Interviewer: The target is a Tfx family DNA-binding protein from Candidatus Sysuiplasma superficiale.

Target sequence: MTNSEKRRAHDSRRSRSILTERQIEILMMRKEGCTQKEIADRLDISRQDVSILERRALRNLSAAADAISAAARAGVACTFKLSSGTHILDAAKKVIEEADRMQIRLKSSAIGVTSMIRAAASNAIAGGVLQKEIAVTILPDGRVTMYQSEKANLNDSPEG

Starting binder sequence: MIKPFSEDPDDNAEYLNRLFIFLQGGVDPEFVLNALIDFFNKKNSPISEFSDEELDFLLDALDYLASKDKSLEPEADKMIKLIKKAM

The two are predicted to dock like this:
């Protein structure tokens, strides 16, 4: 096997991640309010390279969203929402109950699910209660993804 | 079969899983809080043996208990402060 073939096999074992670590870094810095120039300075690459990487990351995110929607419509993935006003432990219970209903064995424990909800809620949790809706997807292999959905302006951070 | 809440667990993750199940099963919040206090007192276990993720879960559980029975709030707050001091 050539080195190139070895790397492709390794990437396949990482679940064919559509976003590279560099692409994620760029998206995170954009969320923090960094300009493309500031990101370029931090990463020691050209502003044009940042623009290309960001564009690829957004395109890849769009393709991933489309794939999840298709899987949910086909009934092979479970998607649902955790409502604003739900206590984080009740939210974790709902995730576990939805996995059980779909006969999917979660890869995460109740503690891990709670931690995922807390991470997805970010600043939108007060006294253990969700302040914003969280979209959840449970994949057939038991992996769970979560993120805030239909918030009052996802591009407008909580400083309000 | 779920072990009794006061029985010694095999590890922290097992204990917290029992806690989650009991919290969701409609068990009297005062009973669960007292069992938590007793577990910490009996074990003499340093809170530092819990991971940050496990400590966050304990804080969520204490807040949940206080939300279910406001009379438990003073005692839950004492444990929350104890845990936060150790984090």

Designer: All structures and outcomes here are computed predictions, with no experimental check.

Interviewer: What happens with Ala13Gln, Asp60Glu, Ala61Arg and Asp63Leu in the binder?

Designer: Ala13 and Ala61 graze target Ile111 and Leu89, respectively. Asp60 lies against target Ile88 and Leu89 and forms a salt bridge with Arg118, while Asp63 hydrogen-bonds to target His87. The combination is expected to hurt badly, so the starting design remains the baseline. No reliable binding pose emerges, and no single substitution can be blamed.

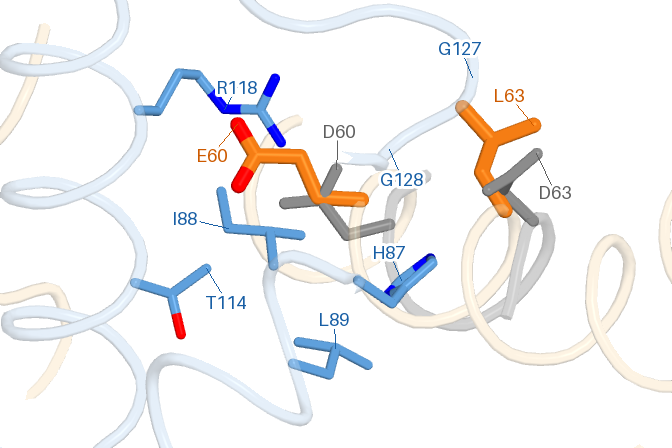
Asp60Glu and Asp63Leu overlaid on the baseline pose near target His87 and Arg118, with old side chains gray, new ones orange and target residues blue. Only one of the repeated predictions is pictured each time, with dashes for its possible hydrogen bonds; only those that persist from model to model count as bonds in the text.

Interviewer: And Ala61Arg alone, at that light contact with target Leu89?

Designer: It too is expected to hurt greatly, leaving the binder's placement uncertain. A long, charged side chain probably fits poorly beside that leucine, which could also account for the previous result.

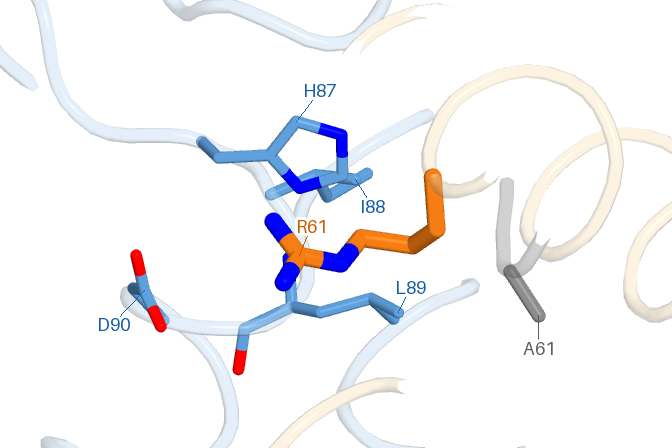
Ala61Arg overlaid on the baseline pose near target Leu89 and Asp90.

Interviewer: Binder Gln24 rests against target Lys93. What does Gln24Tyr do?

Designer: Tyrosine is expected to hurt severely. Without a dependable pose, I can only infer that a broad, rigid ring is hard to accommodate there.

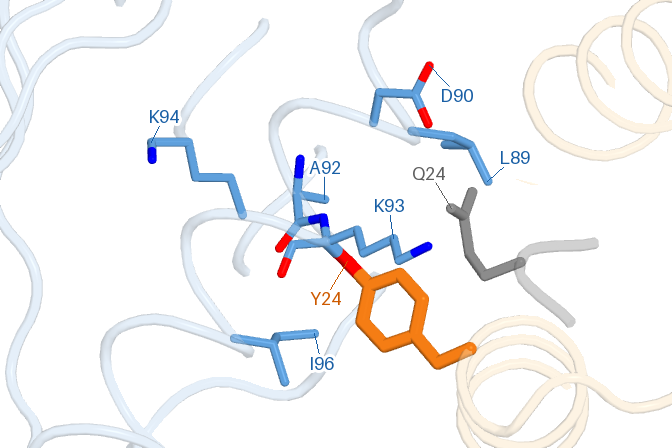
Gln24Tyr with target Leu89, Lys93 and Ile96.

Interviewer: What about Glu53Leu, Phe57Val, Ala61Ser and Asp63Glu?

Designer: Glu53 touches target Ile111 and hydrogen-bonds to Ser115, and Phe57 covers target Leu89, Ile111 and Thr114. The other two face target Leu89 and His87. Together, the substitutions are expected to hurt heavily, with no convincing pose. Losing the phenyl ring may leave a hydrophobic gap, though its effect is not isolated.

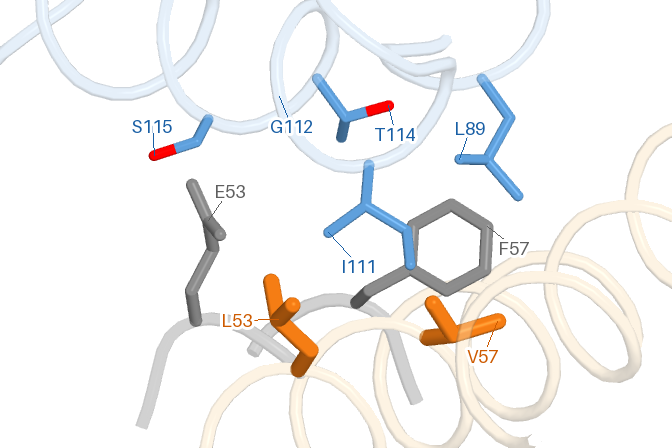
Glu53Leu and Phe57Val overlaid on the baseline pose near target Leu89, Ile111 and Ser115.

Interviewer: How do Gln24Ile, Phe57Ser, Asp60Thr and Asp63Gly fare? The original residues reach target Lys93, Leu89, Arg118 and His87, respectively.

Designer: This variant is expected to hurt. The binder shifts: Ile24 meets target Leu89 and Lys93, Ser57 touches target Thr114 and hydrogen-bonds to Ser115, Thr60 hydrogen-bonds to target Arg118, and Gly63 has no lasting partner. Binder Asn17 gains target Ser109 and Ala110, while binder Phe20 trades target Ala92, Lys93 and Ile96 for Ile111. The new polar contacts may not repay the lost packing and salt bridge.

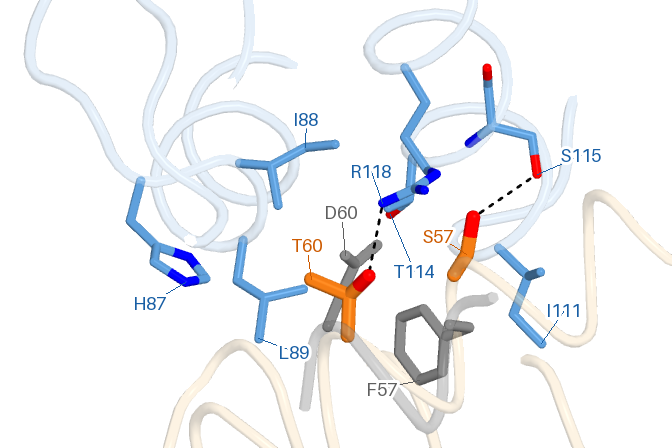
Asp60Thr and Phe57Ser with target Thr114, Ser115 and Arg118.

Interviewer: And Ala13Val, Phe20Leu, Leu23Met and Glu53Val?

Designer: Phe20 nestles among target Ala92, Lys93, Ile96 and Ala110, Leu23 brushes target Leu89, and the other two border target Ile111. The set is expected to hurt badly and yields no trustworthy pose. Leucine may underfill the space Phe20 occupies, but any of the four could contribute.

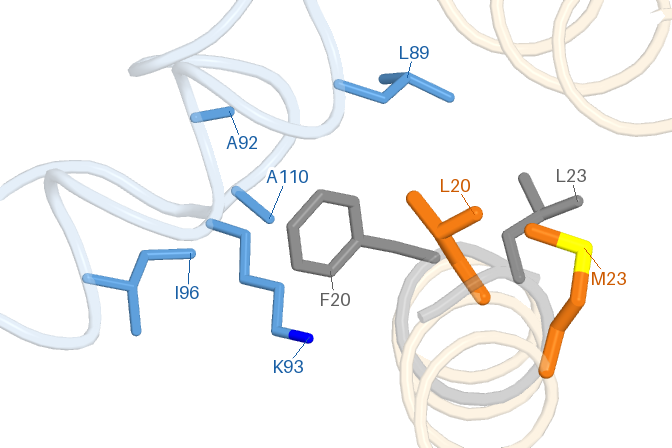
Phe20Leu and Leu23Met with target Leu89, Ala92 and Ile96.

Interviewer: What does Asp63Ser do, where aspartate hydrogen-bonds to target His87?

Designer: It is expected to help, and this variant becomes the baseline. Serine keeps the hydrogen bond, so contacts alone don't explain the gain. Perhaps a small, neutral hydroxyl sheds its surrounding water more easily than a carboxylate.

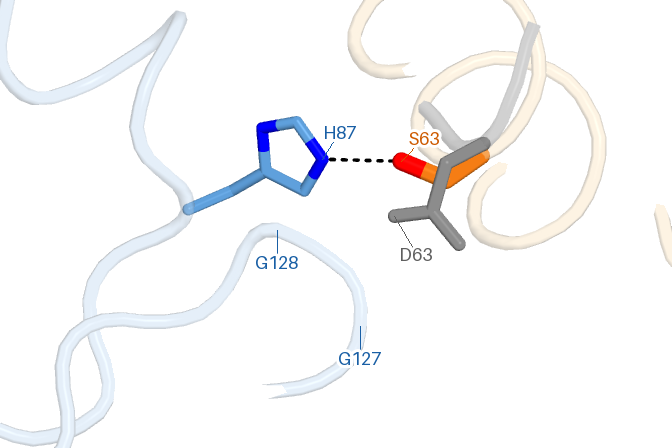
Asp63Ser with target His87, Gly127 and Gly128.

Interviewer: And Leu23Phe, at the edge of target Leu89?

Designer: That is expected to hurt greatly. Despite its size, Phe23 makes no consistent target contact. The ring might disturb the binder's own packing, but the cause is unclear.

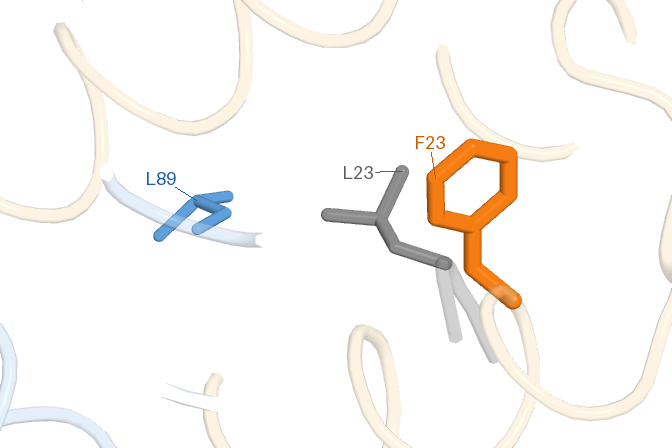
Leu23Phe with target Leu89.

Interviewer: What about Glu53Phe, where glutamate meets target Ile111 and Ser115?

Designer: Phenylalanine is expected to hurt. It still touches target Ile111 but loses Ser115. Binder Asp60 gains a backbone hydrogen bond to target His87, and binder Lys68 a salt bridge with target Asp90. However, binder Phe20 loses target Lys93, and binder Phe57 loses target Leu89 and Thr114. The added ring seems to unsettle the existing ones.

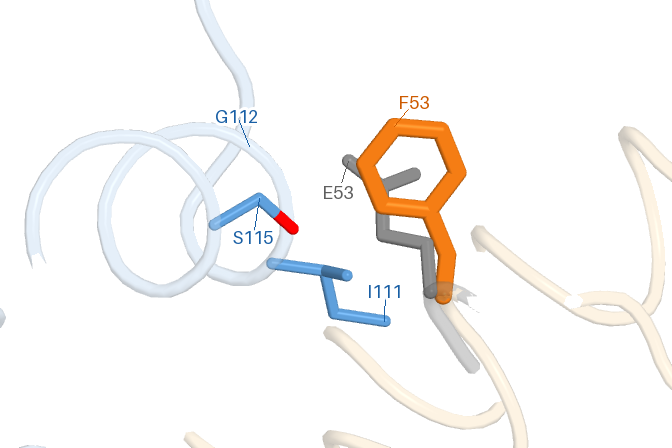
Glu53Phe with target Ile111, Gly112 and Ser115.

Interviewer: How do Ala13Val, Phe57Tyr, Ser63Thr and Tyr64Asn fare?

Designer: Tyr64 lies across target His87, Leu89 and Asp90, hydrogen-bonding to the aspartate. Ala13 and Phe57 adjoin target Ile111, and Ser63 hydrogen-bonds to target His87. These substitutions are expected to hurt severely, leaving the pose unresolved. Removing one ring or burying a hydroxyl on another could be responsible.

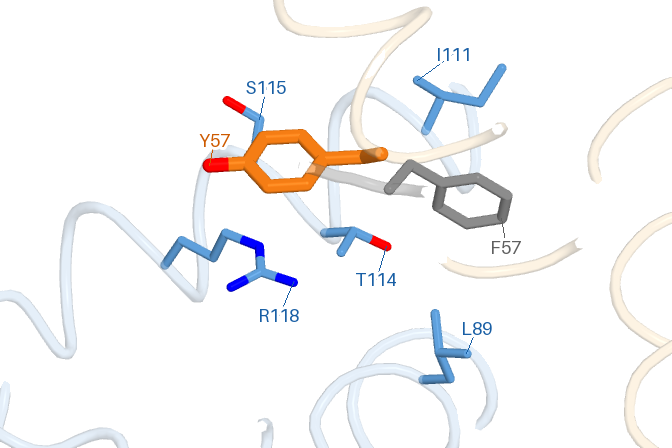
Phe57Tyr with target Leu89, Ile111 and Thr114.

Interviewer: What does Glu53Ser do, given glutamate's hydrogen bond to target Ser115?

Designer: It is expected to make little difference, so Glu53 stays. Serine only skims target Ile111 and Ser115, suggesting that the hydrogen bond is dispensable.

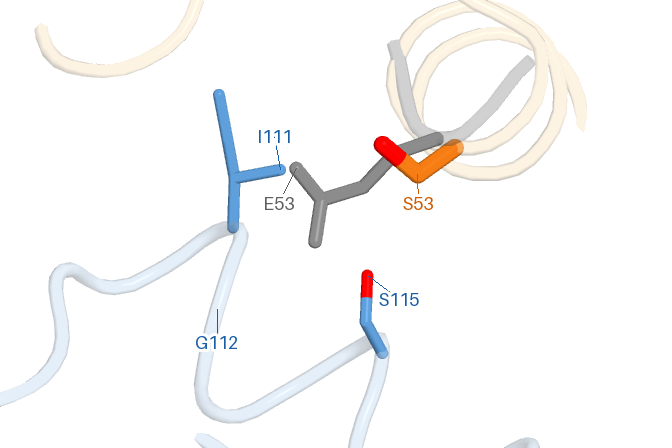
Glu53Ser with target Ile111, Gly112 and Ser115.

Interviewer: And Asn17Asp, Leu23Lys, Gln24Glu and Glu53Asp?

Designer: Asn17 lightly contacts target Ser109, Ala110 and Ile111, while the others meet target Leu89, Lys93 and Ser115, respectively. The variant is expected to hurt badly, and no clear pose appears. Placing lysine's charge beside hydrophobic target Leu89 is one possible cause.

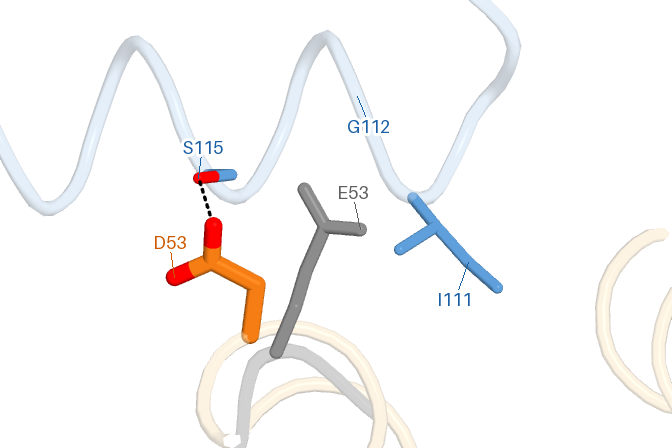
Glu53Asp with target Ile111, Gly112 and Ser115.

Interviewer: What about Phe20His, Glu53Lys, Asp60Ser and Tyr64Asn?

Designer: In this baseline, Phe20, Asp60 and Tyr64 all touch target Leu89, and Glu53 touches target Ile111. Replacing them is expected to hurt heavily. The binder has no reliable placement, plausibly because two aromatic residues become more polar while the partner for target Arg118 loses its charge.

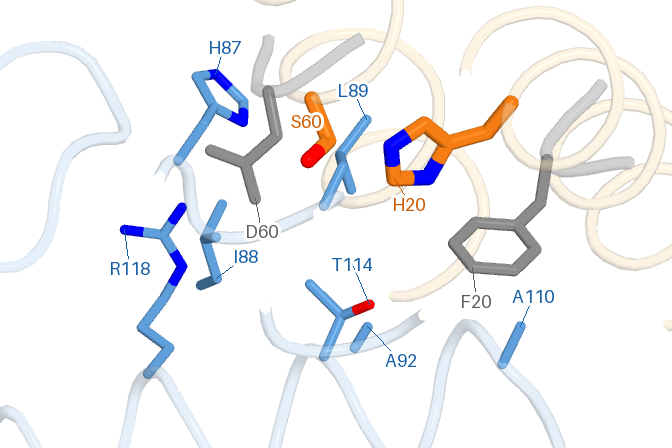
Phe20His and Asp60Ser overlaid on the baseline pose near target Leu89, Ala92 and Arg118.

Interviewer: And Ala13Val alone, where alanine grazes target Ile111?

Designer: It is expected neither to help nor to hurt appreciably, and Ala13 stays. Valine's contact is just as faint, so its extra carbons apparently add little.

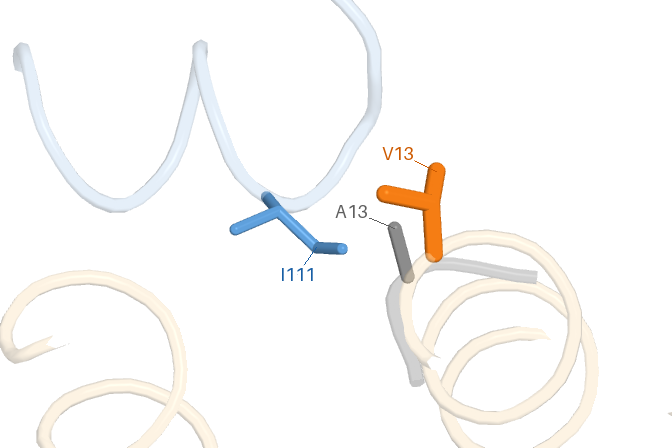
Ala13Val with target Ile111.

Interviewer: How do Met1Ser, Asn17Glu, Gln24Met and Asp56Tyr fare?

Designer: Met1 has no stable target contact, Asn17 skims target Ser109 through Ile111, Gln24 meets target Lys93, and Asp56 lies against target Arg118. The combination is expected to help, and all four enter the baseline.

Glu17 now hydrogen-bonds to target Ser109 and the backbone of Ala110 and Ile111, also packing against the latter two. They begin a helix, where exposed backbone NH groups suit a carboxylate. Flexible Met24 reaches target Leu89 and Lys93, and its backbone hydrogen-bonds to that lysine. Tyr56 keeps contact with target Arg118, and Ser1 remains uninvolved. Glu17 and Met24 offer plausible explanations, but neither is tested alone.

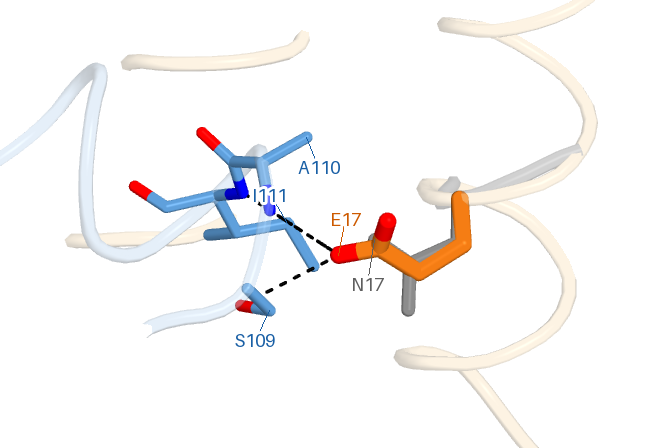
Asn17Glu with target Ser109, Ala110 and Ile111.

Interviewer: Which design is best overall?

Designer: The one carrying Met1Ser, Asn17Glu, Gln24Met, Asp56Tyr and Asp63Ser, which together are expected to help greatly relative to the start.

Final sequence: SIKPFSEDPDDNAEYLERLFIFLMGGVDPEFVLNALIDFFNKKNSPISEFSDEELYFLLDALSYLASKDKSLEPEADKMIKLIKKAM

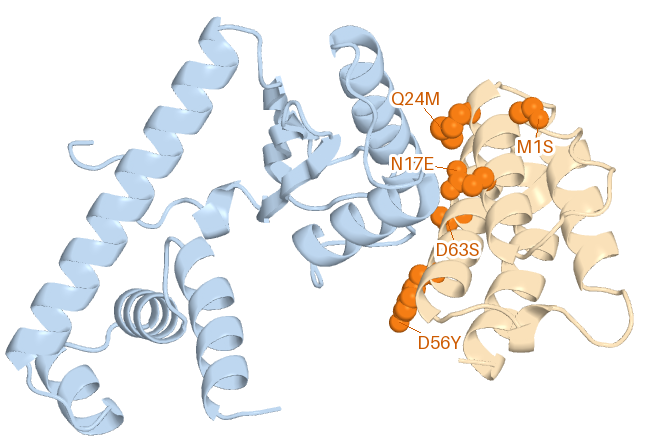
The final complex, with the target pale blue, the binder pale orange and substituted side chains as orange spheres.

Interviewer: What does this target want from a binder?

Designer: The predictions favor hydrophobic cover over target Leu89 and Ile111, supplied by binder Leu16 and the rings of Phe20, Phe57 and Tyr64. Around that core, they favor binder Asp60 opposite target Arg118 and a small, neutral hydrogen-bonding residue at 63 beside target His87. Glutamate at binder position 17, methionine at 24 and tyrosine at 56 are supported only as part of a group. Binder position 53 tolerates serine, and 13 tolerates valine.

The predictions disfavor arginine at binder position 61 and added aromatic rings at 23, 24 or 53. Every variant that alters the core rings or Asp60 is also expected to hurt, although each carries other substitutions too.